# Tuning a nanobody against a DUF6957 domain-containing protein

The target, from a DUF6957 domain-containing protein: MSDIHEQVAELFRLDGARIPGFNGDEAKAEAEAILSCRGRRYCVVRDWIIVDVDVPADYRVALTEEGLEPFVLYAEDRVLHSGGTWRKRGYVRTTFSTSKPEPHVFRTRDMTFVLMGQGCRKTASLEVVMAIANRRLV

The starting binder, a 115-residue nanobody (VHH): QLQLVESGGGLVQAGGSMRLSCAASRNVYGYSIGWHRQAPGKQRELVAKINVFGIDYADSVKGRFTISRDNTKNTVYLQMNSLKVEDTAVYYCAAEDFMEGREYWGQGTQVTVSS

The site is mostly helical. One stretch of the target presents D58, Y59, A62, L63, E65 and E66, mixing acidic and hydrophobic side chains, and another presents L126, E127, V129, M130, A133 and N134. Strand residue V72 and loop residues P56, T94, T95 and F96 complete the surface.

Numbering is sequential along each chain and follows no antibody scheme. Every structure here, and every gain, loss or tie, is a computed estimate rather than a measurement. Each variant is built on the current lead, initially the starting nanobody, which has no reliable placement on the target.

## 1. N27P

With N27P in CDR1, the binder is predicted to end up binding about as well as before. Proline restricts the backbone, but neither version docks convincingly, so there are no contacts to compare. The starting design remains the current lead.

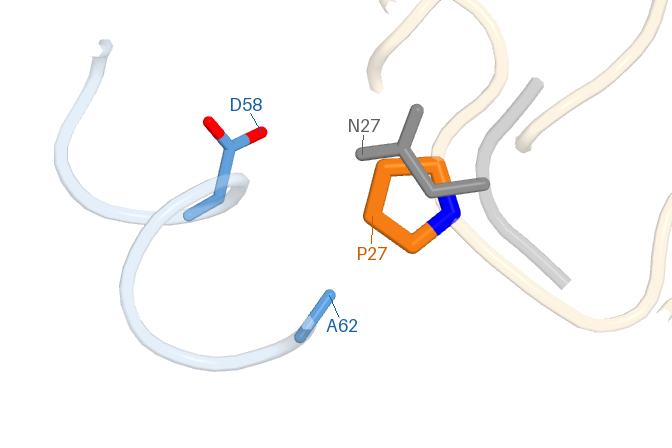
N27P near target D58 and A62, with the old side chain gray, the new one orange and target residues blue. Here and below, any dashes link polar atoms that lie close in one sampled model; the text counts only contacts that most of the models share.

## 2. F98E

The F98E variant, altered in CDR3, seems in the model to bind less strongly than the current lead. Its placement is still uncertain, so contacts cannot explain the cost of trading a ring for a carboxylate. The substitution is dropped.

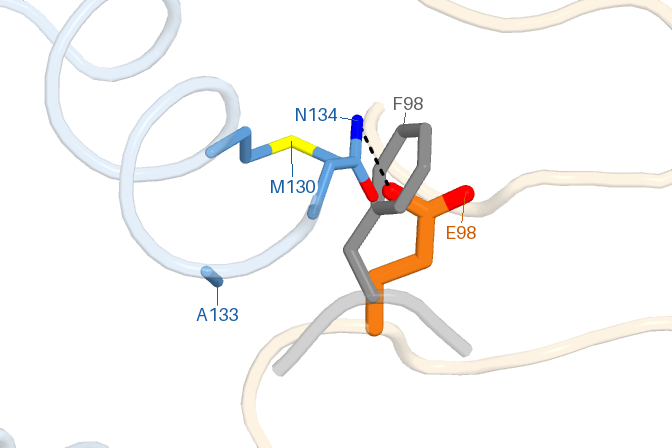
F98E beside target M130, A133 and N134.

## 3. F98L

At the same position, F98L is computed to help binding. A credible complex now emerges, with binder L98 resting against target M130 and its backbone hydrogen-bonded to target N134. Leucine keeps the hydrophobic character that glutamate lacks, and may fit where the larger, flat ring does not. This variant becomes the current lead.

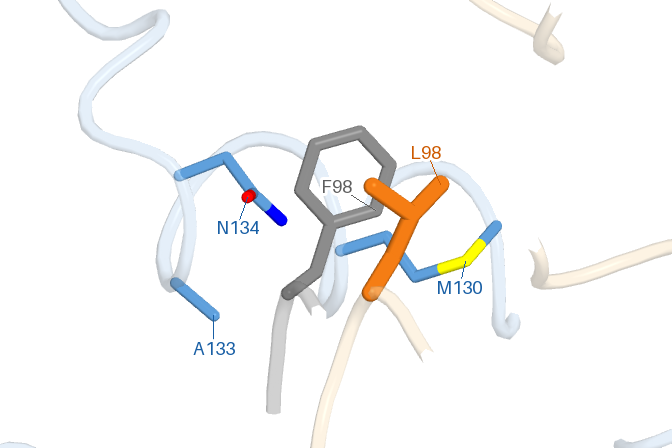
F98L beside target M130, A133 and N134.

## 4. M99F

Swapping in M99F in CDR3 is expected to leave a far weaker binder. Methionine nestles against target F96, V129 and M130, whereas the phenylalanine variant has no dependable placement. Both are hydrophobic, so I suspect this patch needs a slim, flexible chain. M99 stays.

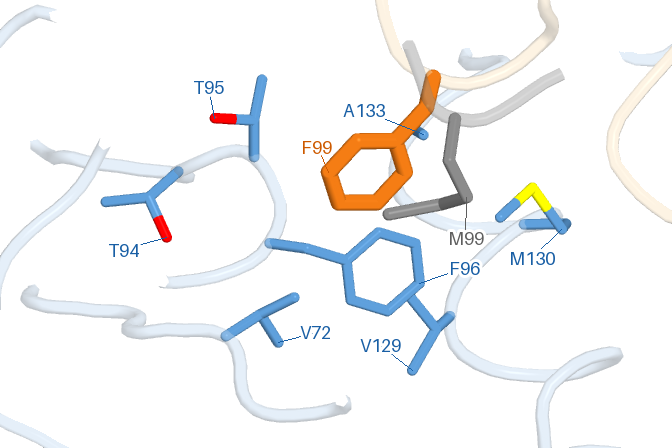
M99F among target V72, T95, F96, V129, M130 and A133.

## 5. Y29N

The predicted effect of Y29N in CDR1 is reduced binding. Tyrosine lies against target P56, L126 and M130, while asparagine only grazes Y59 and L126.

Elsewhere, binder R26 replaces N27 against target D58, binder D97 packs against target Y59, and binder R102 is no longer near the like-charged target R109. These adjustments apparently cannot repay the lost ring packing, and the current lead stands.

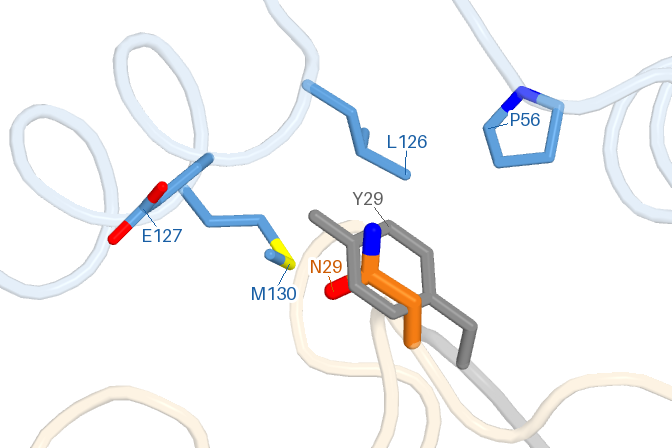
Y29N with target P56, L126, E127 and M130.

## 6. Y31I

As for Y31I in CDR1, the binder ends up far worse in predicted binding. Tyrosine only brushes target A62, yet with isoleucine the docking becomes uncertain. So slight a contact does not explain the loss; perhaps the ring supports the binder's own loops. Y31 is retained.

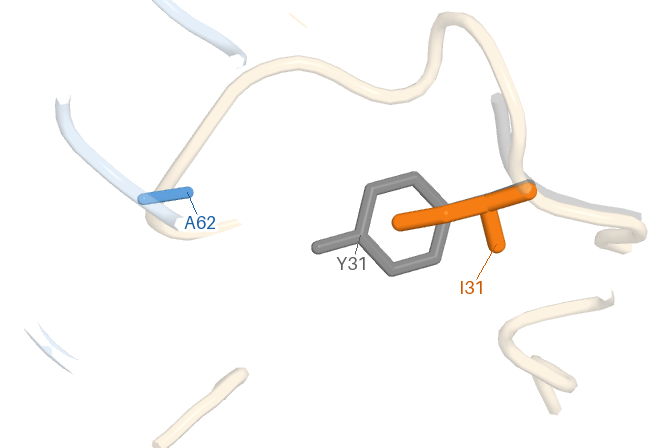
Y31I near target A62.

## 7. M99D

The M99D variant appears, by prediction, to bind less strongly than the current lead. It docks differently, giving up methionine's contacts with target F96, V129 and M130. Aspartate instead meets target T94, T108 and M111, hydrogen-bonding to T108 and the T95 backbone.

It also sits near target D110, another negative charge. That repulsion and the abandoned hydrophobic patch probably outweigh the new bonds, and the variant is set aside.

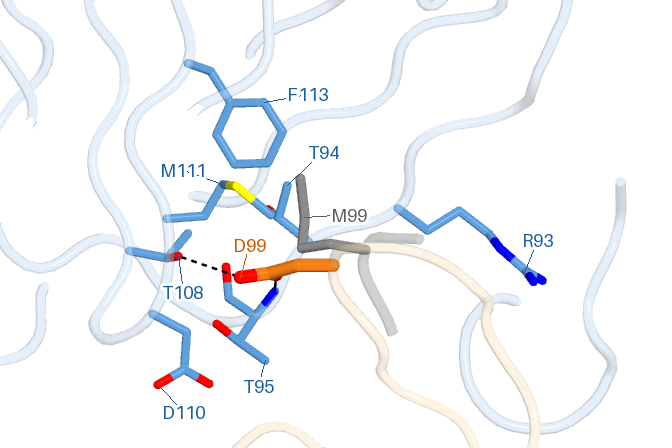
M99D, with the old binder superposed on the new pose, near target T94, T95, T108, D110 and M111.

## 8. F53Q

In CDR2, F53Q is computed to hurt binding badly. Phenylalanine lies across target M130, A131, N134 and R136, and with glutamine no trustworthy complex forms. A flexible polar amide is presumably a poor replacement for that broad nonpolar face. F53 stays.

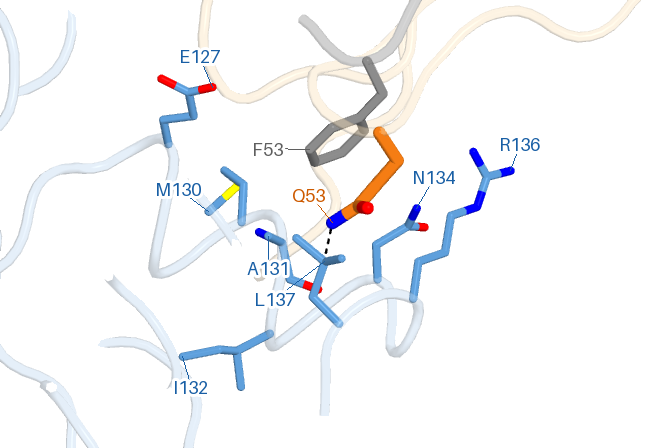
F53Q facing target M130, A131, N134 and R136.

## 9. L98H

Introducing L98H is expected to weaken binding. Leucine's packing against target M130 and its backbone bond to N134 give way to an uncertain placement. Histidine could make the same backbone bond, which suggests that its ring shape or polarity is the difficulty. The current lead keeps leucine.

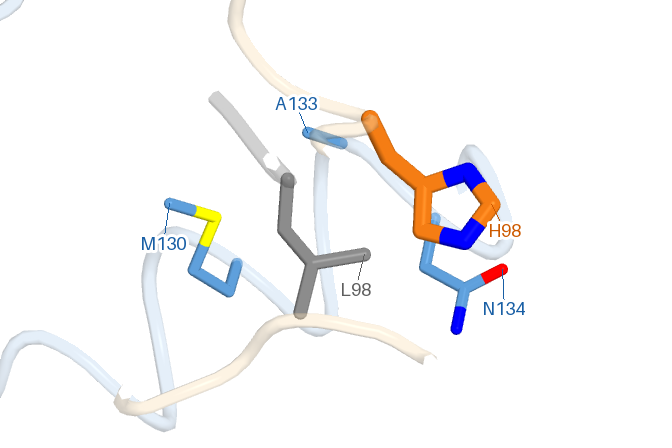
L98H beside target M130, A133 and N134.

## 10. M99T

The modelled effect of M99T is a large drop in binding. The variant cannot be placed reliably, and it is discarded. Threonine is short, polar and branched near the backbone, so it probably cannot reach across target F96, V129 and M130 as methionine does.

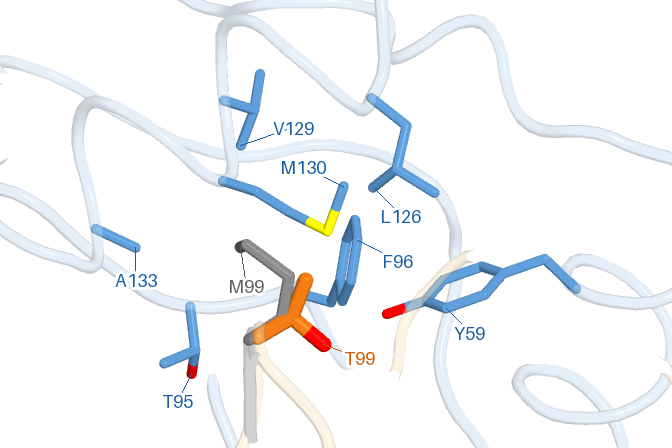
M99T, superposed on the earlier design's pose, with target T95, F96, V129 and M130.

## 11. D97Y

With D97Y in CDR3, the binder is predicted to bind far worse. Aspartate hydrogen-bonds to target Y59, whereas the tyrosine variant finds no settled orientation. Losing that bond, crowding the loop with a ring, or both could be responsible. D97 is kept.

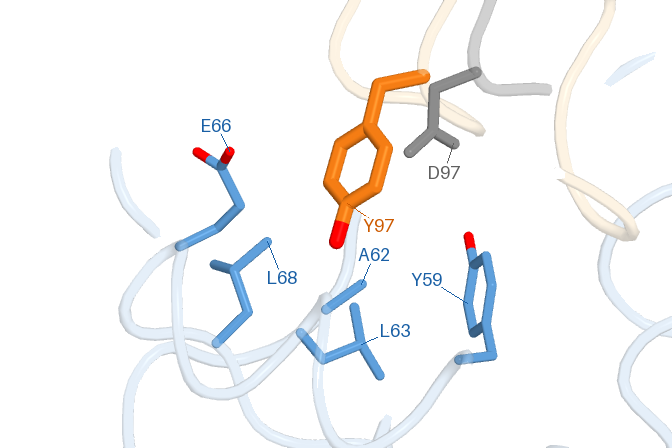
D97Y near target Y59, A62, L63, E66 and L68.

## 12. E100Q

In the model, the CDR3 variant E100Q seems to bind about as strongly as the current lead. Glutamate rests on target L68 and hydrogen-bonds to the F96 backbone, while glutamine only skims L68, T95 and F96. Neither the charge nor those contacts appear decisive, but without a gain E100 remains.

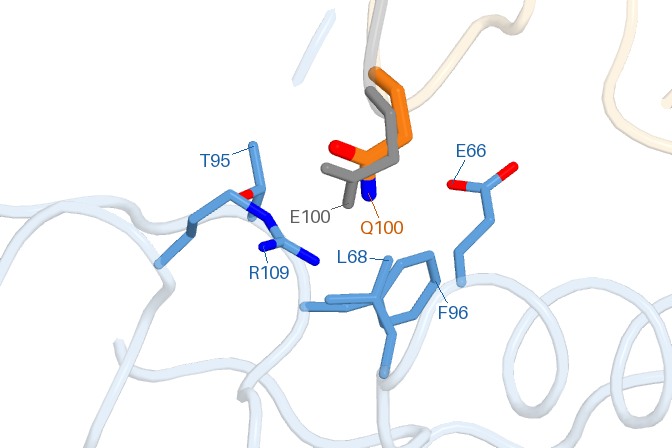
E100Q with target L68, T95, F96 and R109.

## 13. R26Y

Back in CDR1, R26Y is computed to hurt binding. Arginine makes only glancing contact with target A62 and E65, yet tyrosine leaves the docking unresolved. The contacts say little, though a positive charge may be useful near this acidic helix even at a distance. R26 stays.

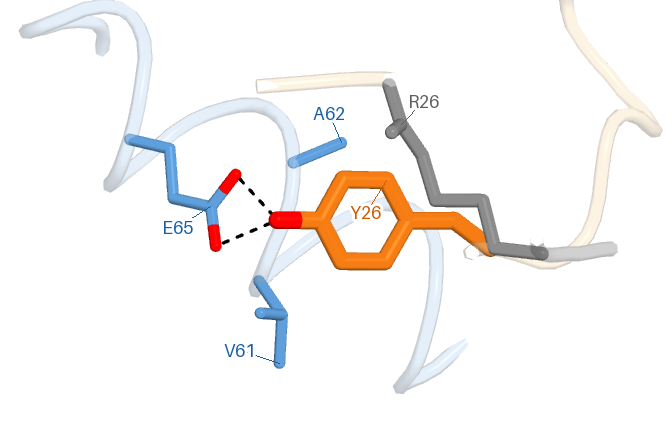
R26Y beside target V61, A62 and E65.

## 14. L98T

Swapping in L98T is predicted to give a much weaker binder, and it is not adopted. Leucine covers target M130, while the threonine variant lacks a convincing placement. Taken with phenylalanine, glutamate and histidine, this suggests that position 98 prefers an aliphatic side chain with leucine's reach.

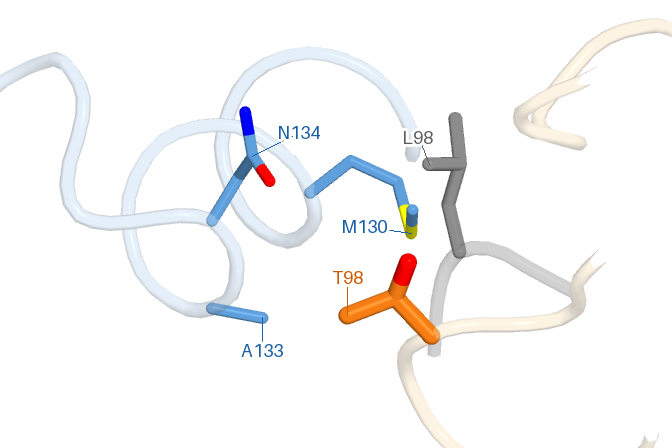
L98T beside target M130, A133 and N134.

## 15. G30D

The computed effect of G30D in CDR1 is sharply reduced binding. Glycine lightly touches target Y59 and M130, and with aspartate the complex is no longer well defined. A carboxylate may be costly to strip of water beside these largely nonpolar groups. The current lead is unchanged.

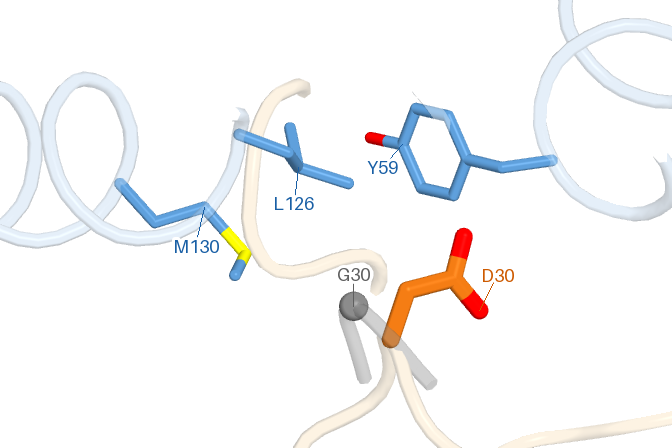
G30D, superposed on the earlier design's pose, near target Y59, L126 and M130.

## 16. G30L

As for G30L, the binder is predicted to end up binding far better. Where glycine offers almost nothing, leucine packs along the target helix against Y59, A62, L63 and E66. Aspartate's problem therefore looks more like its charge than any need for glycine.

The whole binder shifts too. Its N27 moves from target D58 to A62 and hydrogen-bonds to E65, while its Y29 leaves target P56 and L126 for D58. The gain likely reflects both the added hydrophobic packing and this reseating. The current lead is now F98L+G30L.

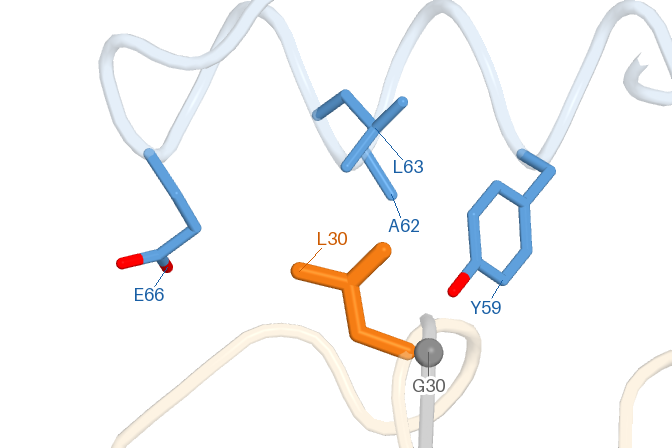
G30L, with the old binder superposed on the new pose, against target Y59, A62, L63 and E66.

## 17. Y29K

The Y29K variant seems, by prediction, to bind about as strongly as the current lead. Tyrosine now lies against target D58 and Y59; lysine contacts D58 and A62 and forms a salt bridge with D58. The ion pair may roughly offset the lost packing against Y59. The substitution is not carried forward.

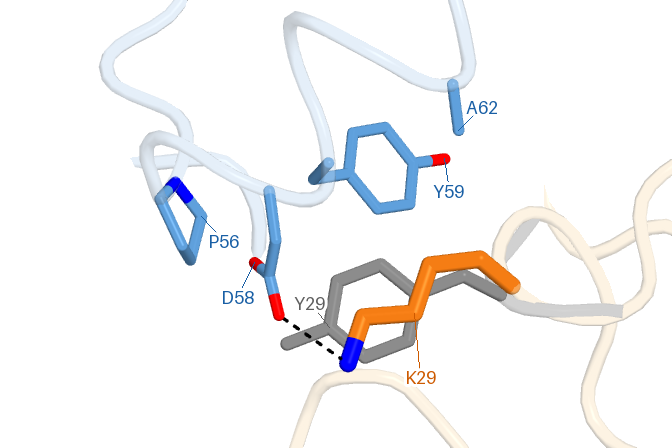
Y29K with target P56, D58, Y59 and A62.

## 18. Y29I

At the same position, Y29I is computed to help binding. Isoleucine meets target D58 and Y59 just as tyrosine does, so the contacts alone do not explain the gain. A compact hydrophobic side chain may simply sit more comfortably against the helix. This variant becomes the current lead.

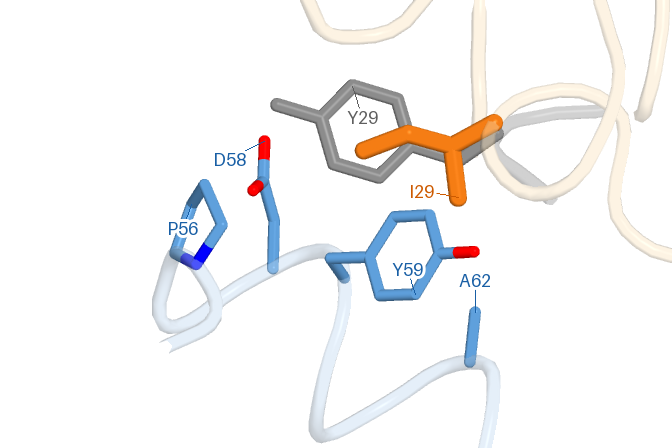
Y29I with target P56, D58, Y59 and A62.

## The resulting design

The best design overall is Y29I+G30L+F98L, predicted to bind far better than the start through a confidently modelled interface.

Its sequence: QLQLVESGGGLVQAGGSMRLSCAASRNVILYSIGWHRQAPGKQRELVAKINVFGIDYADSVKGRFTISRDNTKNTVYLQMNSLKVEDTAVYYCAAEDLMEGREYWGQGTQVTVSS

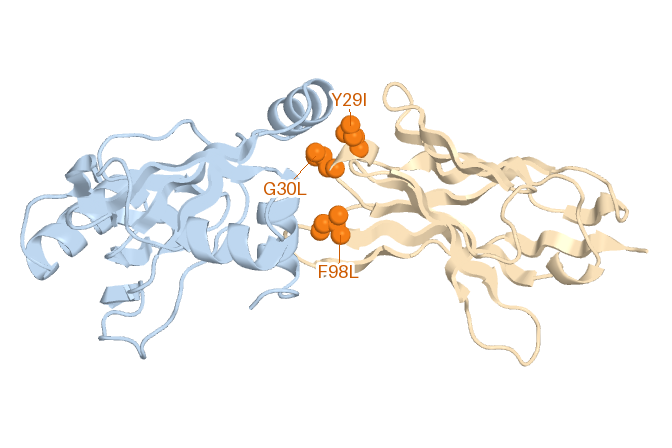
The whole final complex, with the target pale blue, the binder pale orange and the Y29I+G30L+F98L side chains as orange spheres.

## What this target wants from a binder

The predictions favor well-fitted hydrophobic side chains around target Y59 and M130. In CDR1, binder I29 lies against target D58 and Y59, and binder L30 covers Y59, A62, L63 and E66. Polar residues meet the acidic edge of that helix: binder R26 forms a salt bridge with target E66, and binder N27 hydrogen-bonds to E65 and E66.

In CDR2, binder V52, which is never varied, spans target P56, Y59 and L126, while the ring of binder F53 covers target L126, E127 and M130. In CDR3, the predictions favor leucine at 98 against target M130, and flexible methionine at 99 against target T95, F96, V129 and M130.

They argue against aspartate at binder position 30, polar replacements at 53, 98 and 99, and rings at 98 or 99. They also favor keeping binder R26, Y31 and D97 despite their modest contacts, while position 100 tolerates glutamine, although each of these four is varied only once, before the binder shifts. Overall, the predictions reward snug nonpolar packing more than a hydrogen bond or salt bridge gained at its expense.